Mutations in a minibinder against a DUF3168 protein

The target was a DUF3168 domain-containing protein from Cytophagales, possibly one domain of a longer chain. Its binding site spanned several strands and the adjoining loops, mixing hydrophobic side chains with glutamates and lysines.

Target sequence: MSVEEIIYTVLIENLELKDIFNGNILPLTSKKNILPCMLYQVYQVETNATKTSKSLKDDYILKLHIFSEDYKLMIDSVNIIKELLDFKELTDSEDNIIIDLIRFQSYTDEYEELPELYNRTLQFQFHQIRN

Starting binder, 69 residues: NPDHFDFDFSKPASGAEVLRAFREQALEKPLESVIAFTKRVIEEYADDEELVAYFQIRLQMVEKKLAAQ

This is the structural model for those sequences.
Amino acid sequence: MSVEEIIYTVLIENLELKDIFNGNILPLTSKKNILPCMLYQVYQVETNATKTSKSLKDDYILKLHIFSEDYKLMIDSVNIIKELLDFKELTDSEDNIIIDLIRFQSYTDEYEELPELYNRTLQFQFHQIRN
Amino acid sequence: NPDHFDFDFSKPASGAEVLRAFREQALEKPLESVIAFTKRVIEEYADDEELVAYFQIRLQMVEKKLAAQ
């Protein structure tokens, strides 16, 4: 399983999140954004600086973009997401640890009056364990 | 034209500058102008996936609001 597949699986199999978002947990590139939704984005951080020695592990950023017309729904989902991911190791379907040292880093909030829309983006960092 | 956004797409601008322009001006513009600006941002900033995602959601909501009038 890819890193993205593992992340998606953990999120969609959480019944509270699935219920909150009515299954609208989608990639960032989705054009079908029924609210409330959570858009996920995973990208590798280049550890290969042009002037420095290479890192011995693959570092990743996970961004979870929450969009909701309901502020309380957004806040409730954030607490569930943090409990689900922070300080966790995530496994593939065969219980191999693939994602390690997942750590909540920060969030940003935005509110749009037109349309009335709440947005919070959570950022996590994690490492991929090479097997 | 006071109905159009005061923003020059021919000049280089960051996603943050686009967002700031939108937030400063959108509430005072007709919905049709908001839609046009949003579509232009999606087209001009296609490589900025986060910005595009934000404006795609806005587009859907503003189009729905216009259709409901």

All structures and binding effects described here were computed, not measured. The binder laid helix 3 across the site, while helices 1 and 2 met the target between Glu110 and Leu114. Each variant was compared with its parent, the best design up to that point, and every mutation was in the binder.

1. Gln56Tyr, in helix 3, was predicted to bind on par with the parent. The glutamine had only grazed target Lys31, whereas the tyrosine rested against it. Among other shifts, binder Tyr54 traded target Phe67 and Thr121 for Glu112. The exchanges brought no net benefit, and the starting design remained the parent.

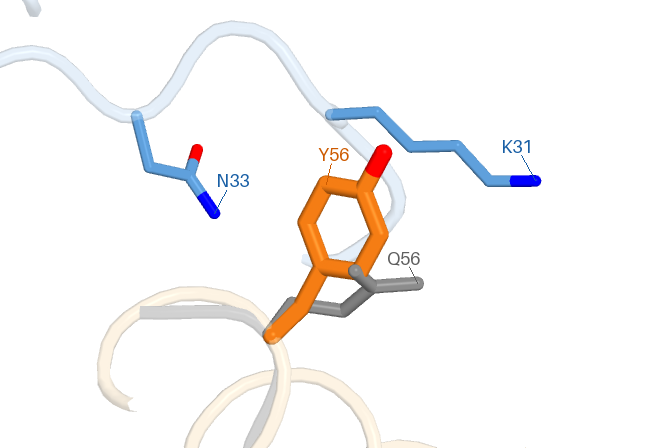
Gln56Tyr, with the old side chain in gray, the new one in orange, and target Lys31 and Asn33 in blue. Throughout, dashed lines are the polar contacts of just the one model drawn; some don't hold up in repeat predictions, and the text doesn't count them.

2. The thing to know about Met61Ala is that it left the modelled binding about where it was. From helix 3, the methionine had reached target Leu35, Glu69, Pro115 and Leu117, of which alanine kept only Pro115. Binder Arg58 picked up target Leu117 and may have compensated, but the contacts did not fully explain this tolerance. Met61 stayed.

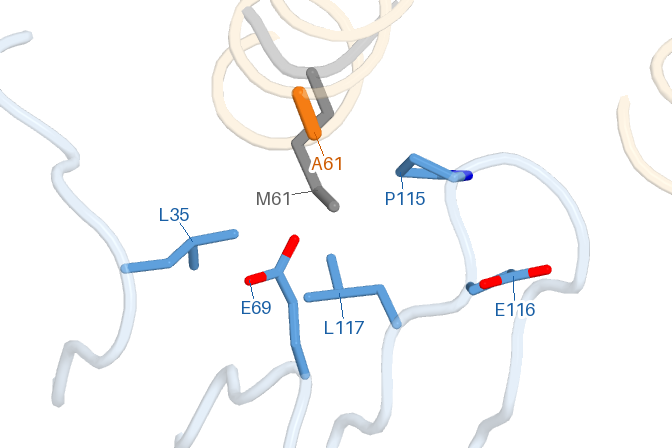
Met61Ala with target Leu35, Glu69, Pro115 and Leu117.

3. Computed against the parent, Val62Ile came out flat for binding. Both side chains sat against target Pro115 from helix 3, so the extra carbon apparently found nothing new to cover. The valine was retained.

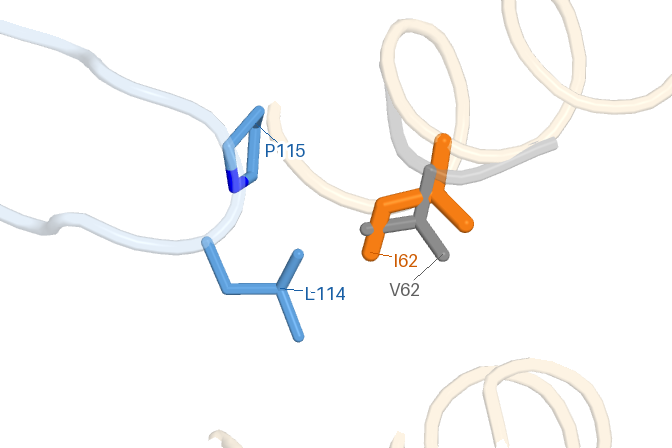
Val62Ile beside target Leu114 and Pro115.

4. I'd call Glu49Gln neutral for predicted binding. Acid and amide alike only brushed target Leu28 and Thr29 from the early part of helix 3, which suggests that the charge had little to do there. The mutation was not kept.

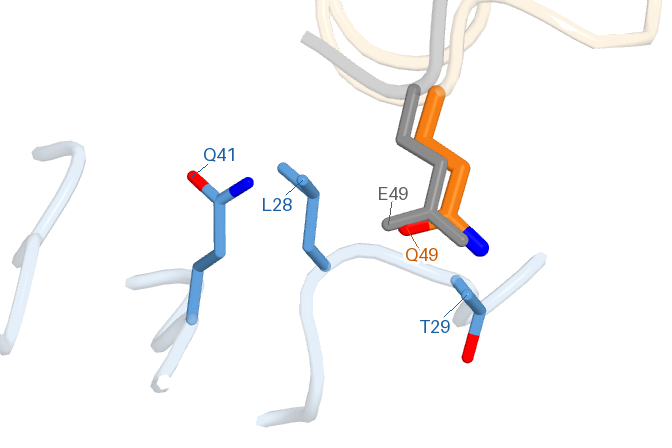
Glu49Gln with target Leu28, Thr29 and Gln41.

5. With Gln60Asp, the interface was expected to be about as good as the parent's. The glutamine, in helix 3, had hydrogen-bonded to the backbone of target Asn33, while the shorter aspartate simply leaned on that residue. The bond seemed to be worth little, perhaps because water could replace it. The parent stood.

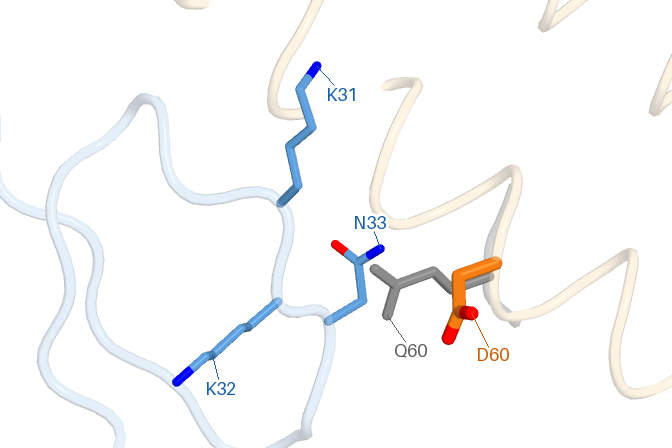
Gln60Asp beside target Lys31, Lys32 and Asn33.

6. Next came Gln60Asn, and the resulting binder was predicted to be about as tight as the parent. Asparagine kept the amide on a shorter stem, lost the backbone bond and scarcely reached target Lys31 and Asn33. This again suggested an undemanding position, and Gln60 remained.

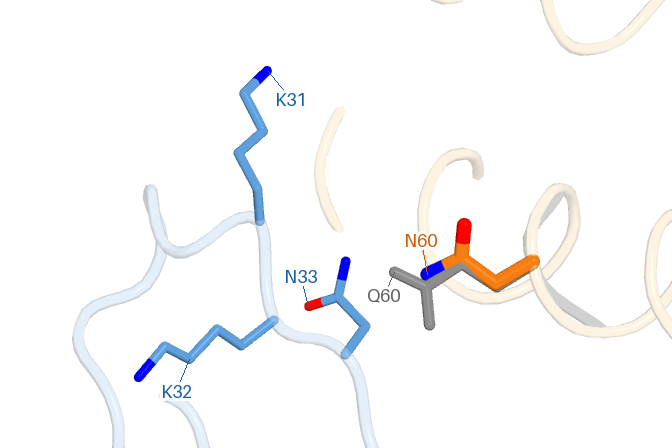
Gln60Asn with target Lys31, Lys32 and Asn33.

7. Arg23Glu, in helix 1, gave a binder modelled as roughly level with the parent. The arginine had formed salt bridges with target Glu110 and Glu112, and the glutamate put a like charge beside both. That would normally carry a cost, and the contacts did not explain why none appeared. Arg23 was retained.

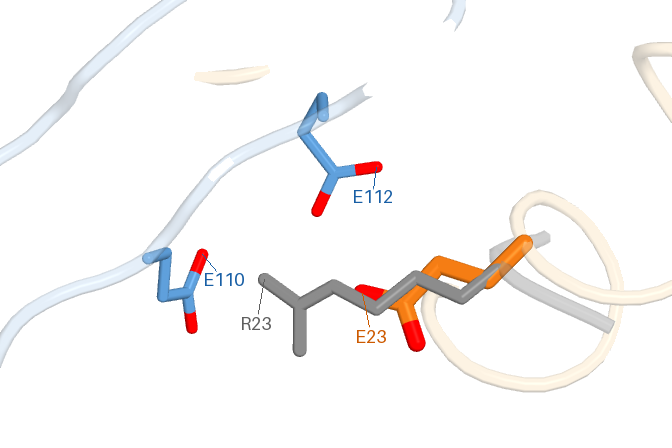
Arg23Glu with target Glu110 and Glu112.

8. The point about Ile57Thr is that it weakened the predicted interaction. From the middle of helix 3, the isoleucine had nestled against target Asn33, Leu35 and Phe67. The variant could not be placed reliably on the target, so its contacts were unknown. A smaller, polar side chain probably suited this largely hydrophobic patch poorly, and Ile57 stayed.

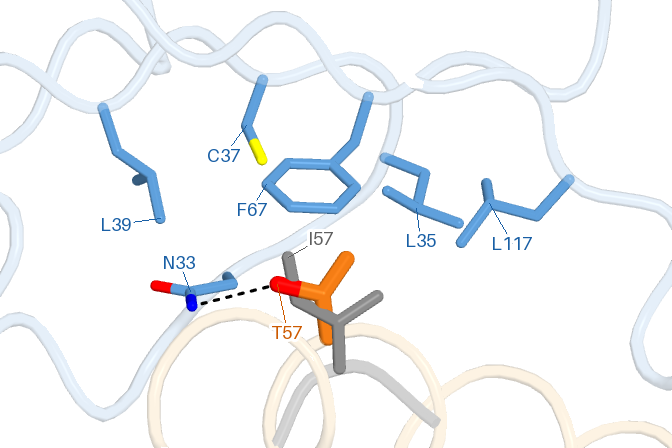
Ile57Thr among target Asn33, Leu35, Phe67 and Leu117.

9. Set against the parent, Gln60Arg made no clear difference to computed binding. Arginine preserved the hydrogen bond to the backbone of target Asn33 and added packing on that residue. Acid, amide and base had thus all served about equally here, and the starting design was still the parent.

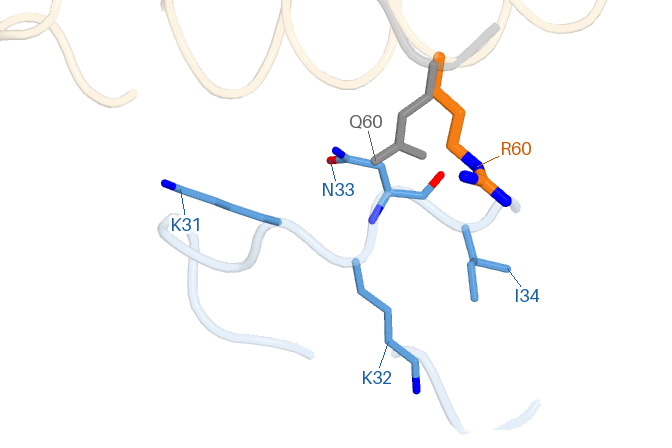
Gln60Arg beside target Lys31, Lys32, Asn33 and Ile34.

10. I'd call Phe22Tyr a winner for predicted binding, by a large margin. The phenylalanine, in helix 1, had made only glancing contact with target Glu112 and Leu114. Tyrosine, with its added hydroxyl, hydrogen-bonded to the backbone of that leucine, and binder Gln60 also settled against target Asn33. A bond delivered by a rigid ring plausibly anchored the target loop that the binder's hydrophobic residues already touched. This variant became the parent.

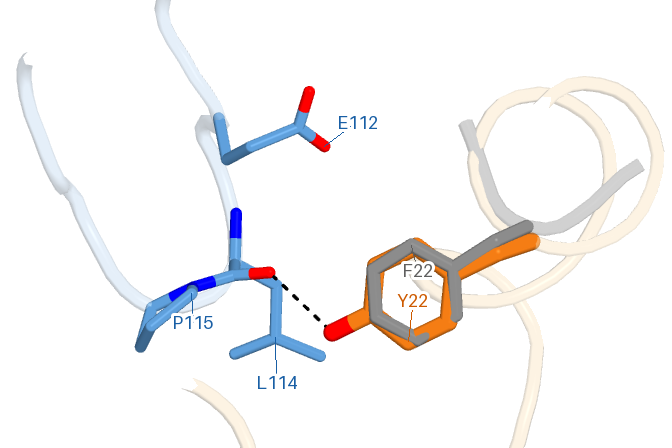
Phe22Tyr with target Glu112, Leu114 and Pro115.

11. With Ile57Glu, the interface was expected to be far worse than the parent's. The isoleucine had been lying against target Asn33, Leu35, Phe67 and now Leu117, and with glutamate no trustworthy binding arrangement emerged. Burying a carboxylate among hydrocarbons is costly, which would fit a heavier loss than threonine had caused. The mutation was discarded.

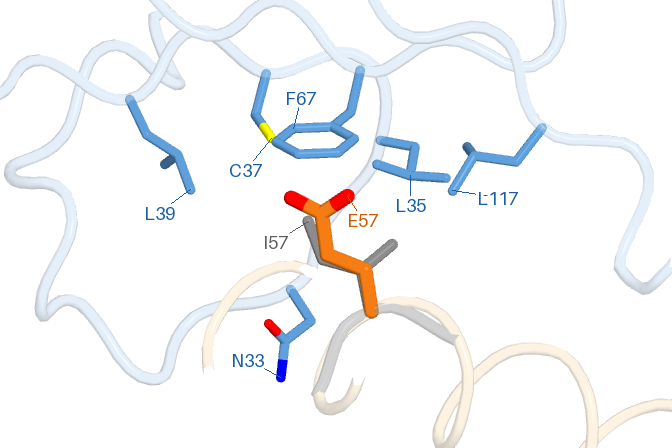
Ile57Glu, laid onto the parent's pose, with target Asn33, Leu35, Phe67 and Leu117.

12. The next variant carried Tyr54Lys, and it was predicted to bind more tightly than the parent. The tyrosine, in helix 3, had hydrogen-bonded to target His65 and Thr121 and packed against Phe67. Lysine gave up those bonds, kept the Phe67 contact and formed a salt bridge with target Glu110. A flexible cation seemingly made better use of this acidic neighborhood, and Lys54 was carried forward with Tyr22.

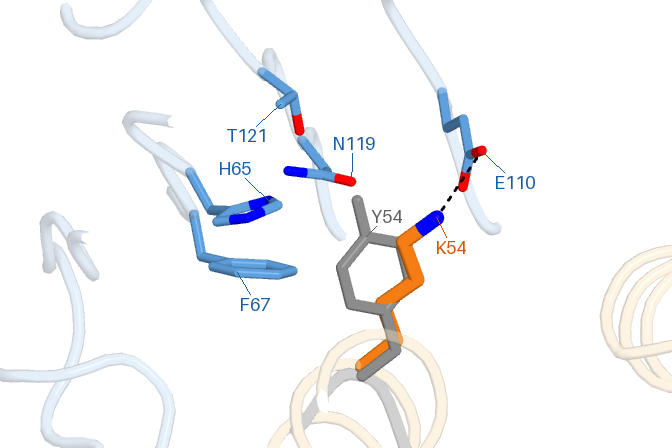
Tyr54Lys with target His65, Phe67, Glu110 and Thr121.

13. Computed against that parent, Arg58Tyr came out positive for binding. The arginine, in helix 3, had lain on target Glu112 and Pro115, forming a salt bridge with the former. Tyrosine kept both contacts, replaced the bridge with a hydrogen bond and extended to target Leu117. Binder Tyr22 and Arg23 also closed in on target Glu112, although binder Lys54 left target Phe67. The broad ring probably filled this partly hydrophobic space better while still offering a polar partner. Tyr58 joined the parent.

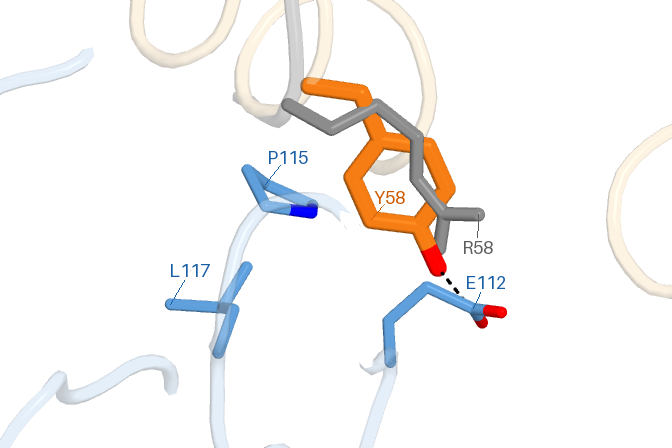
Arg58Tyr with target Glu112, Pro115 and Leu117.

14. For Lys65Arg, late in helix 3, predicted binding was on par with the parent. Both residues touched target Pro115 and paired with Glu116. Arginine gained a hydrogen bond to the proline's backbone but lost the lysine's contact with target Leu114. It looked like an even trade, and Lys65 stayed.

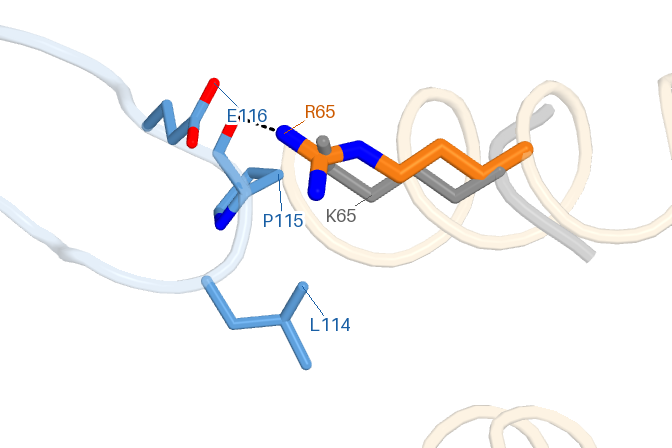
Lys65Arg beside target Leu114, Pro115 and Glu116.

15. What Tyr58Lys did was weaken the modelled interaction. Lysine still touched target Glu112, but without the hydrogen bond or the packing on Pro115 and Leu117. Binder Lys65 also lost its salt bridge to target Glu116. With arginine and lysine both behind tyrosine, ring packing appeared to matter more here than positive charge. Tyr58 was retained.

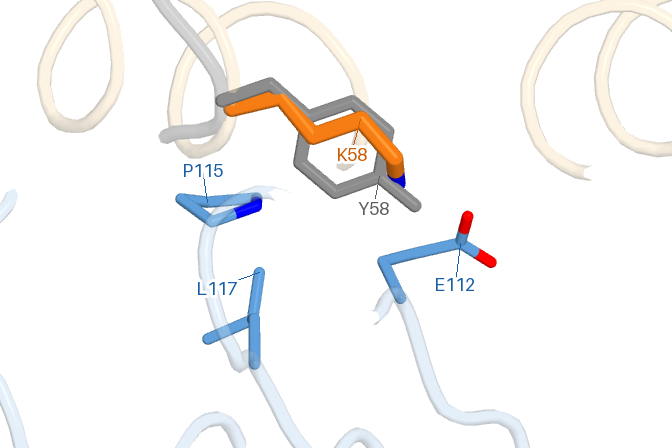
Tyr58Lys with target Glu112, Pro115 and Leu117.

16. I'd rate Leu27Ile neutral for computed binding. Either isomer rested on target Glu113 from helix 1, so the branching seemed unimportant. Binder Lys54 regained target Phe67 without evident benefit, and the parent was unchanged.

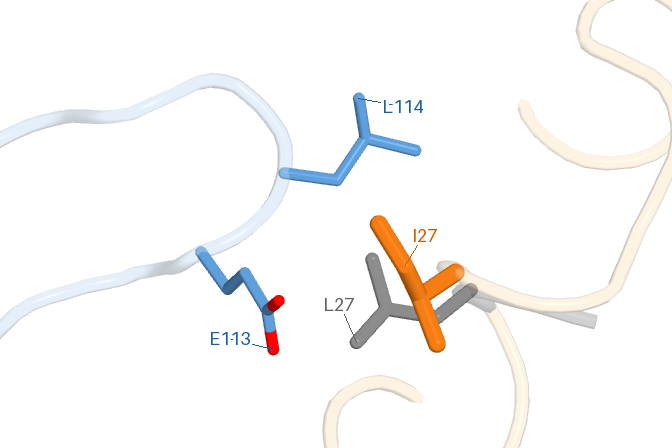
Leu27Ile beside target Glu113 and Leu114.

17. With Ala46Pro, the interface was expected to roughly equal the parent's. Neither residue made lasting contact with the target from this binder loop, which probably explains the indifference. Binder Ile57 slipped off target Leu117 at no apparent cost, and the mutation was not kept.

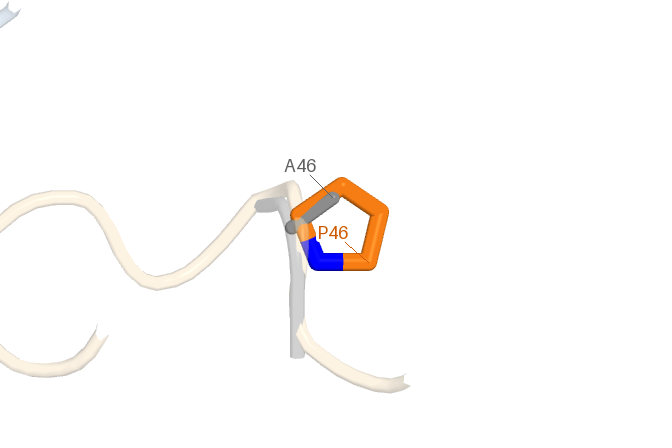
Ala46Pro, with no target residue near enough to be drawn.

The best design overall was variant 13, Phe22Tyr/Tyr54Lys/Arg58Tyr. It was predicted to bind far better than the start, and its interface was modelled with confidence.

Final sequence: NPDHFDFDFSKPASGAEVLRAYREQALEKPLESVIAFTKRVIEEYADDEELVAKFQIYLQMVEKKLAAQ

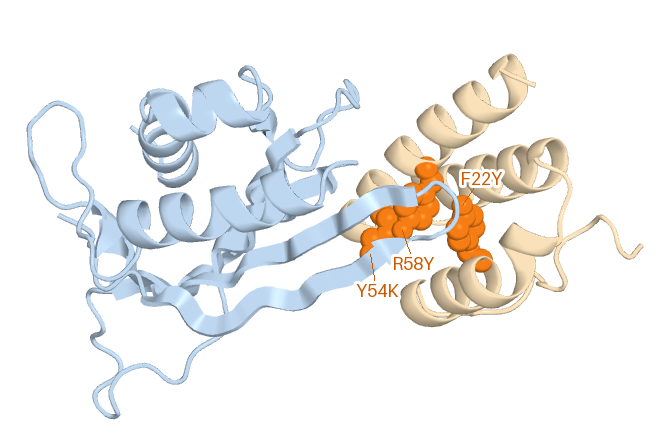
The whole final complex, with the target in pale blue, the binder in pale orange and the Phe22Tyr/Tyr54Lys/Arg58Tyr side chains as orange spheres.

For this target, the predictions favored a hydrophobic anchor surrounded by well-placed polar groups. Binder position 57 did best with isoleucine against target Leu35, Phe67 and Leu117. Position 22 preferred a tyrosine reaching the backbone of target Leu114, and position 54 a lysine paired with target Glu110. Position 58 preferred a tyrosine that bonded to target Glu112 while covering Pro115 and Leu117.

The predictions argued against a polar or acidic residue at binder position 57, and against trading the ring at 58 for a flexible cation. Binder positions 23, 27, 46, 49, 56, 60, 61, 62 and 65 tolerated the individual mutations tried. Binder Leu31 and Val34 lay against target Leu114 but were never varied, so their preferences remained open.